Shaping a minibinder against the copper resistance protein CopC

Our starting design is a 78-residue minibinder that sits against an exposed strand of bacterial CopC. Everything here, structures and outcomes alike, is a computational prediction, with no assay behind it.

The target: MDIKHLVAATAALLSVSSFTATAADVAPPSAKAVRGASTYVEVENEPPPRLFVDAPLPEGLAIGVVWIQYRVENLRIVPVFGAGATKVSPRVGHLHITVDNLPWWWADASDNNTIDIAGLPAGEHTVRIELVNPNHKIYATRYVKFNLPVALQHEFHDKEHAHQ

The starting binder: SVMEEILEKIAEIAEEAGLTPEQYEQMERQFRAKLRRVPNLEEVLEFLDENFEEFKREAKEKGEVFFPFYLPFFLPGR

Folding the sequences together gives this model.
Amino acid sequence: MDIKHLVAATAALLSVSSFTATAADVAPPSAKAVRGASTYVEVENEPPPRLFVDAPLPEGLAIGVVWIQYRVENLRIVPVFGAGATKVSPRVGHLHITVDNLPWWWADASDNNTIDIAGLPAGEHTVRIELVNPNHKIYATRYVKFNLPVALQHEFHDKEHAHQ
Amino acid sequence: SVMEEILEKIAEIAEEAGLTPEQYEQMERQFRAKLRRVPNLEEVLEFLDENFEEFKREAKEKGEVFFPFYLPFFLPGR
Repeated sequence: MDIKHLVAATAALLSVSSFTATAADVAPPSAKAVRGASTYVEVENEPPPRLFVDAPLPEGLAIGVVWIQYRVENLRIVPVFGAGATKVSPRVGHLHITVDNLPWWWADASDNNTIDIAGLPAGEHTVRIELVNPNHKIYATRYVKFNLPVALQHEFHDKEHAHQ
Repeated sequence: SVMEEILEKIAEIAEEAGLTPEQYEQMERQFRAKLRRVPNLEEVLEFLDENFEEFKREAKEKGEVFFPFYLPFFLPGR
């Protein structure tokens, strides 16, 4: 009885480690709960895609760089382009970034939760961020306005301009 | 360098678009910053070479420069 209970208690201790790993009470969140649905499972009647952007991070502005955090709902940001990809399920797309309505811009398909904009002169700026399908049809547009300070901008510009 | 070759081709595209020197300078600083984060600049150059005439034609037609930094290797967060 004591030896069998001791062995059972030792096995129960190891099993308790397994049980503590099992319990719905203590289990870490699943991959699905944290990362969402599989990209291989089609979705019917997807809700409209949405774009949310924050004001630029103050710590970036203080050193003359612009870091704009964003998140997207009901669209996966992936580097898939062209008319043939517009019907992919779950929905895919990317961002378009334009600074100060200037005649140059770029696509961002990184899904890195932050848009990085460097090399702007001191002063007031406006960034237009567009959420688009793979064939560049616009789902949503957001504008972010901010000021870049002169002193840190000059120091940063000199270092960047002197690059190689 | 491969980066300078890429930027030189982008400069030709910008000429086709009619960018002012100031607009080009701002664009070049921004695109250079993006290219610094690219692990394989040879792939960017190859892509640019393969599509160079189309990029120039589109830039001339629209009066703007678009560069598709949509390859997963171009962007920060690594």

Below, residues numbered up to 78 are the binder's, and higher numbers are the target's. The binder's short strand, Val65 to Phe67, pairs backbone to backbone with target Pro103 and Trp105. Its second helix covers Trp104 and Trp106 and hydrogen-bonds to the backbone of Asp116, Ala118 and Gly119. A loop after the strand reaches toward Pro79 and Phe81. Each trial starts from the best design so far, which we call the template.

1. We change Arg36 to Gln, Glu64 to Met and Phe69 to Arg. The variant is predicted to bind more weakly, so the template stays. Met64, just before the strand, lies against Pro103 and Trp105 but cannot keep the glutamate's hydrogen bond to Trp105. In the loop, Arg69 gives up the aromatic contact with Trp106, and the pose shifts. Either loss could matter, while Arg36 had only grazed the target.

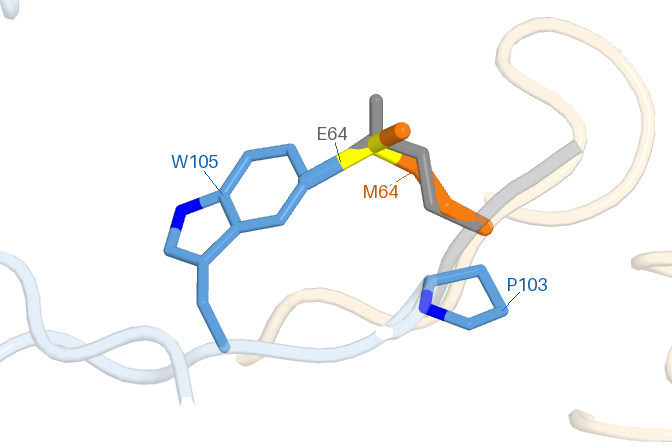
Glu64 to Met beside Pro103 and Trp105, with the old side chain gray, the new one orange and target residues blue. Here and below, any dashes link polar atoms that lie close in one sampled model; some don't hold up in repeat predictions, and the text doesn't count them.

2. We change Phe66 to Asn and Leu75 to Ala. Predicted affinity is about level, and we keep the template. On the strand, Phe66 touches Trp105, Trp106, Ala107 and His136, whereas asparagine reaches only Trp105. Neither residue at 75 makes steady contact. The contacts do not explain why losing that ring costs so little.

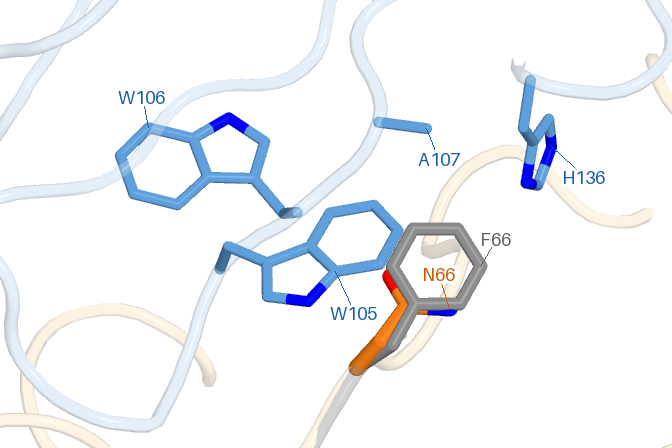
Phe66 to Asn, with Trp105, Trp106, Ala107 and His136.

3. Glu25 goes to Gln, Gln30 to Arg and Phe66 to Tyr. Predicted affinity falls sharply, and we discard the set. No reliable pose emerges, so we can only reason from the old contacts. Gln30 sits mid-helix among Trp104, Trp106, Ile117 and Ala118, where a long, charged arginine may fit badly. The other changes cannot be ruled out.

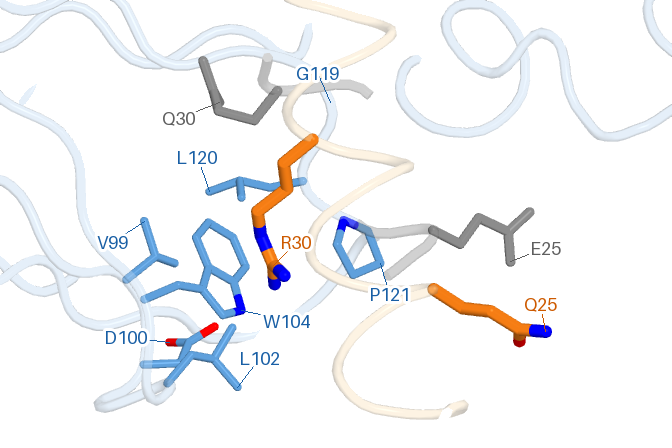
Gln30 to Arg and Glu25 to Gln, with target residues including Leu102, Trp104 and Leu120.

4. We change Met27 to Arg and Gly77 to His. The variant is far inferior by the score and is dropped. It cannot be placed on the target with confidence. Met27 rests on Trp104, while Gly77 has no lasting contact, so a plausible cause is putting a charge where the helix meets a hydrophobic surface.

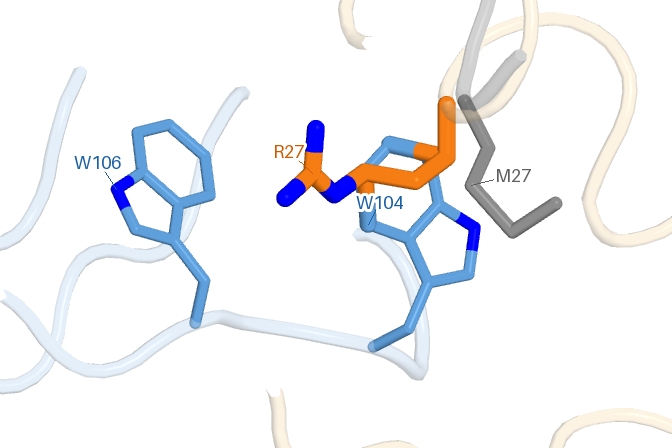
Met27 to Arg, near Trp104 and Trp106.

5. Arg32 goes to Leu, Glu64 to Tyr and Phe69 to His. Together they are expected to hurt, and the template stands. Tyr64 contacts Pro103 and Trp105 without the hydrogen bond, and His69 leaves Trp106 for Phe81. In the shifted pose, Gln30 also loses Trp106. Position 32 stays off the interface, so suspicion again falls on 64 and 69.

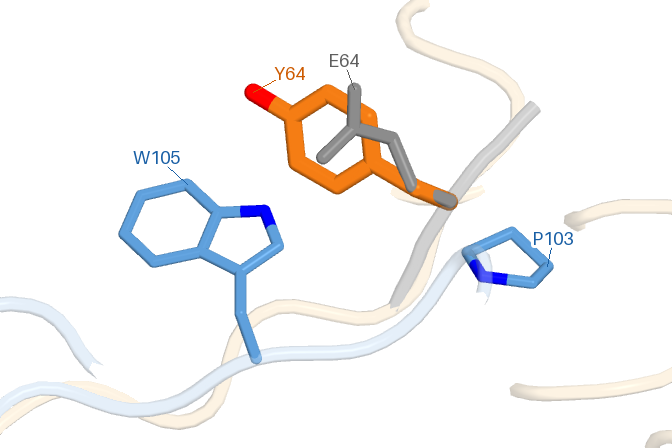
Glu64 to Tyr, beside Pro103 and Trp105.

6. We change Leu19 to Gly, Phe69 to Met and Gly77 to Ile. This design is predicted to bind much more weakly, and we set it aside. Glycine has no side chain to replace Leu19, just ahead of the second helix, against Pro103. Met69 loses Trp106 and only brushes Ala107, Ile77 finds no partner, and the binder moves. Stripping hydrophobic cover from both ends of the target strand probably contributes.

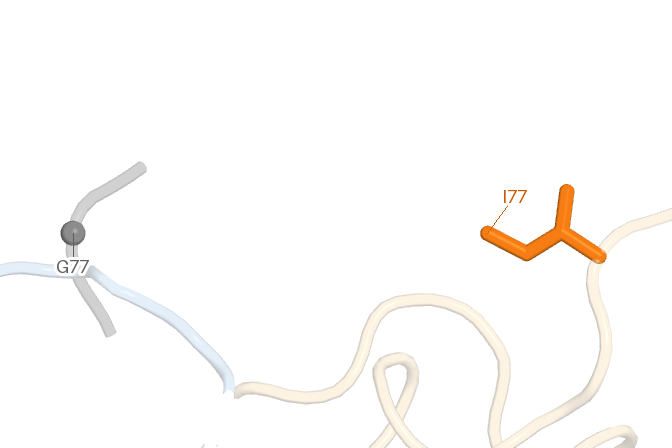
Gly77 to Ile, with the old binder laid onto the new pose and no target residue close enough to draw.

7. Arg29 goes to Asp and Glu64 to Lys. Predicted affinity falls, leaving the template unchanged. On the helix, Arg29 donates a hydrogen bond to the backbone of Gly119, which the short, acidic aspartate cannot do. Lys64 loses the bond to Trp105 and brings positive charge close to the target's Arg128, a likely repulsion.

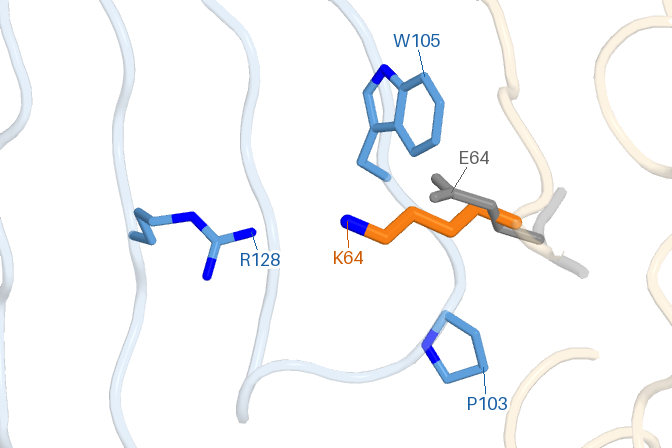
Glu64 to Lys, with Pro103, Trp105 and Arg128.

8. We change Gln26 to Met and Gln30 to Asn. The pair is predicted to bind more tightly and becomes the template. Gln26 only skims the target, but methionine settles against Leu102, Trp104, Leu120 and Pro121, a hydrophobic patch suited to a flexible, nonpolar chain. A helical turn along, Asn30 loses Ile117 but retains both tryptophans and the bond to the Ala118 backbone. Phe67 also extends the strand pairing to Ala107. Covering the patch is a likely benefit, though neither change is tested alone.

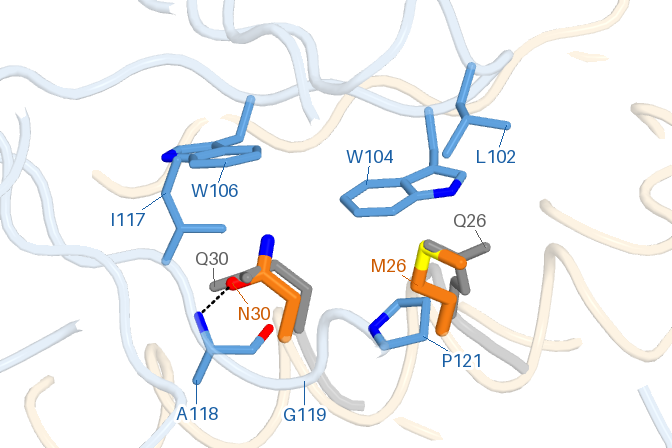
Gln30 to Asn and Gln26 to Met, with target residues including Leu102, Trp104, Trp106 and Ala118.

9. Gln23 goes to Glu, Lys34 to His and Arg37 to Lys. Predicted affinity rises, and we carry all three forward. Glu23 stays on Pro103 and restores a backbone hydrogen bond to Trp104 that the template had lost. His34 keeps lysine's contacts with Trp106 and the Asp116 backbone, and adds a hydrogen bond to Trp106. Lys37 preserves arginine's salt bridge with Asp116. The added bonds along the helix may explain the gain.

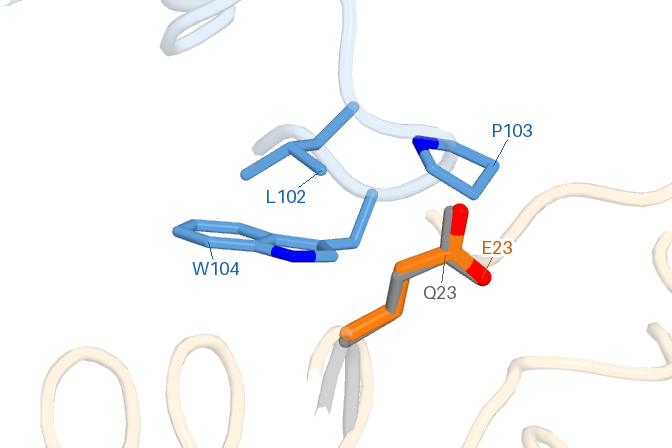
Gln23 to Glu near Leu102, Pro103 and Trp104, with the old binder laid onto the new pose.

10. We change Glu64 to Ser, Pro68 to Asn and Tyr70 to Asn. The result is superior by the score and becomes our template. Serine keeps the hydrogen bond to Trp105 that methionine, tyrosine and lysine all lacked. In the loop, Pro68 and Tyr70 make only glancing contact in the outgoing template. Asn68 now rests against Phe81 and Ala107, while Asn70 bonds to the Ala109 backbone. Small polar side chains seem to let this loop sit closer.

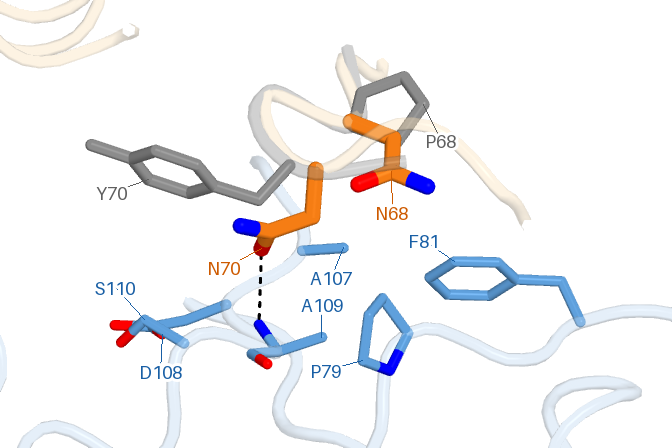
Tyr70 to Asn and Pro68 to Asn, with target residues including Phe81, Ala107 and Ala109.

11. Phe31 goes to Ile and Val65 to Phe. These changes are expected to hurt badly, and neither is kept. On the helix, Phe31 spans Trp104 and Trp106, but isoleucine reaches only Trp104. Phe65 maintains the strand pairing, yet the pose shifts and Met26 loses Trp104 and Leu120. Redistributing bulk around the tryptophans may be displacing the helix.

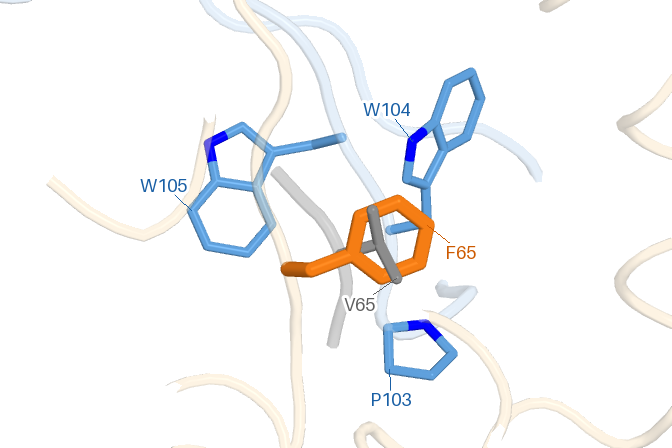
Val65 to Phe, beside Pro103, Trp104 and Trp105.

12. We change Leu19 to Tyr, Phe67 to Leu and Leu71 to Ala. Predicted affinity falls steeply, so the template holds. Locally little looks amiss: Tyr19 adds a bond to the Pro103 backbone, Leu67 keeps the strand pairing, and Ala71 loses only a faint contact with Pro79. But the binder shifts, separating Met26 from Leu120, Ser64 from Trp105 and Val65 from Trp104. Those indirect losses may outweigh the new bond.

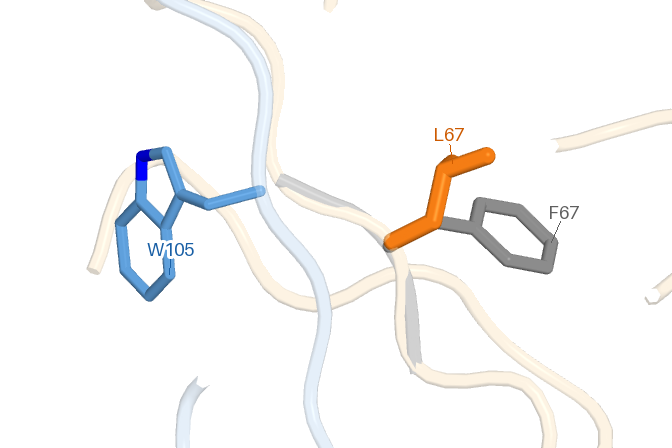
Phe67 to Leu, beside Trp105.

13. Asn30 goes back to Gln, and Asn70 goes to Phe. The variant is predicted to bind more weakly and is not adopted. Gln30 regains Ile117, but the pose moves, Met26 loses Leu120 and His34 loses its bond to the Asp116 backbone. Phenylalanine's ring cannot hydrogen-bond to Ala109 and scarcely meets the target. Both positions may prefer the shorter amide.

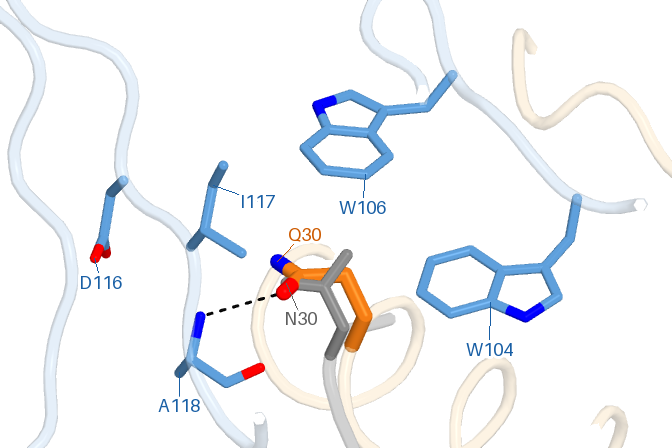
Asn30 to Gln, with Trp104, Trp106, Asp116, Ile117 and Ala118.

14. We change Glu5 to Arg, Tyr24 to Phe and Phe73 to Glu. Predicted affinity hardly moves, and we retain the template. Helix positions 5 and 24 make no steady target contact. In the loop, Glu73 gives up the ring's packing against Pro79 and Val80 but keeps the backbone bond to Pro79 and adds one to Phe81. The trade may roughly balance.

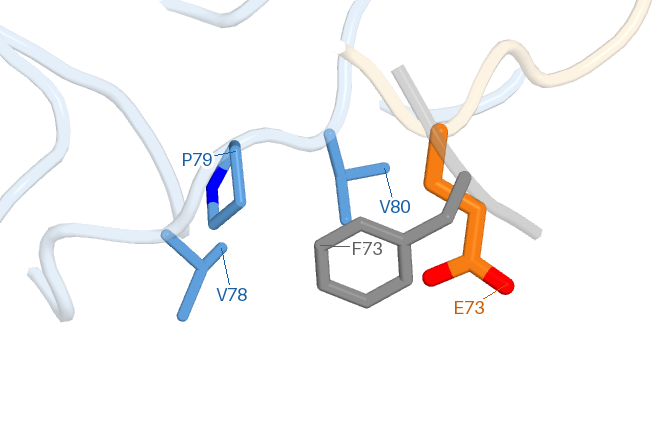
Phe73 to Glu, near Pro79 and Val80.

15. Met26 goes back to Gln, His34 to Lys and Asn68 to Pro. The variant is far inferior by the score, and the template stays. Gln26 retains Trp104 but lets go of Leu102, Leu120 and Pro121. Lys34 makes much the same contacts as histidine. Pro68 loses Phe81, and as the pose shifts, Phe73 unpairs from Pro79. This suggests that the hydrophobic patch and the loop matter, without separating their shares.

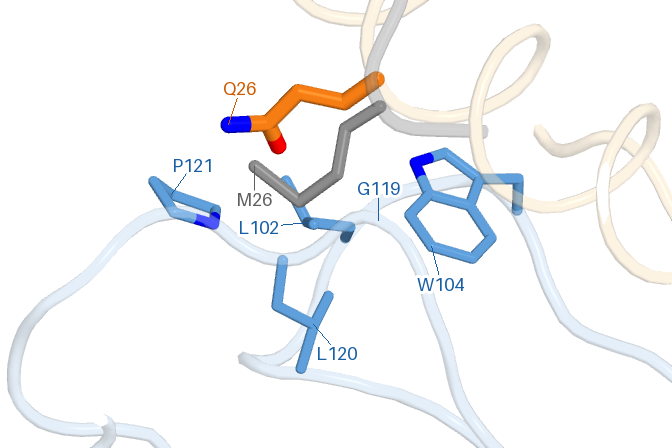
Met26 to Gln, with Leu102, Trp104, Gly119, Leu120 and Pro121.

The best design overall is the template from trial 10, carrying the changes of trials 8, 9 and 10. It is predicted to bind far more tightly than the start, and its interface is modelled with confidence.

The final binder: SVMEEILEKIAEIAEEAGLTPEEYEMMERNFRAHLRKVPNLEEVLEFLDENFEEFKREAKEKGSVFFNFNLPFFLPGR

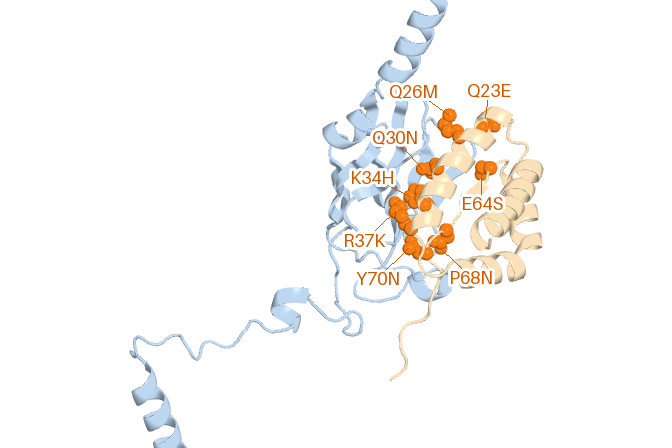
The whole final complex, with the target pale blue, the binder pale orange and side chains that differ from the start as orange spheres.

So what does CopC want? The predictions favor a binder strand at 65 to 67 paired with target Pro103 to Ala107, and hydrophobic cover for Trp104 and Trp106 from Met27, Phe31, Val65 and Phe69. They favor Leu19 against Pro103 and a nonpolar chain at 26 reaching Leu102, Leu120 and Pro121. Around that core, they favor small polar residues: Asn30 and Asn70 bonding to target backbone, Asn68 against Phe81, and Ser64 bonding to Trp105. Glu23, Arg29 and His34 supply further hydrogen bonds, and a positive charge at 37 pairs with Asp116.

Since changes always come in groups, the cautions are inferences. The predictions argue against arginine at 27 or 30, positive charge near target Arg128, replacing Phe67 or Phe69, and extra bulk at 19, 65 or 70. Above all, they favor keeping the helix seated on the tryptophans, since a new local contact can come with losses across the interface.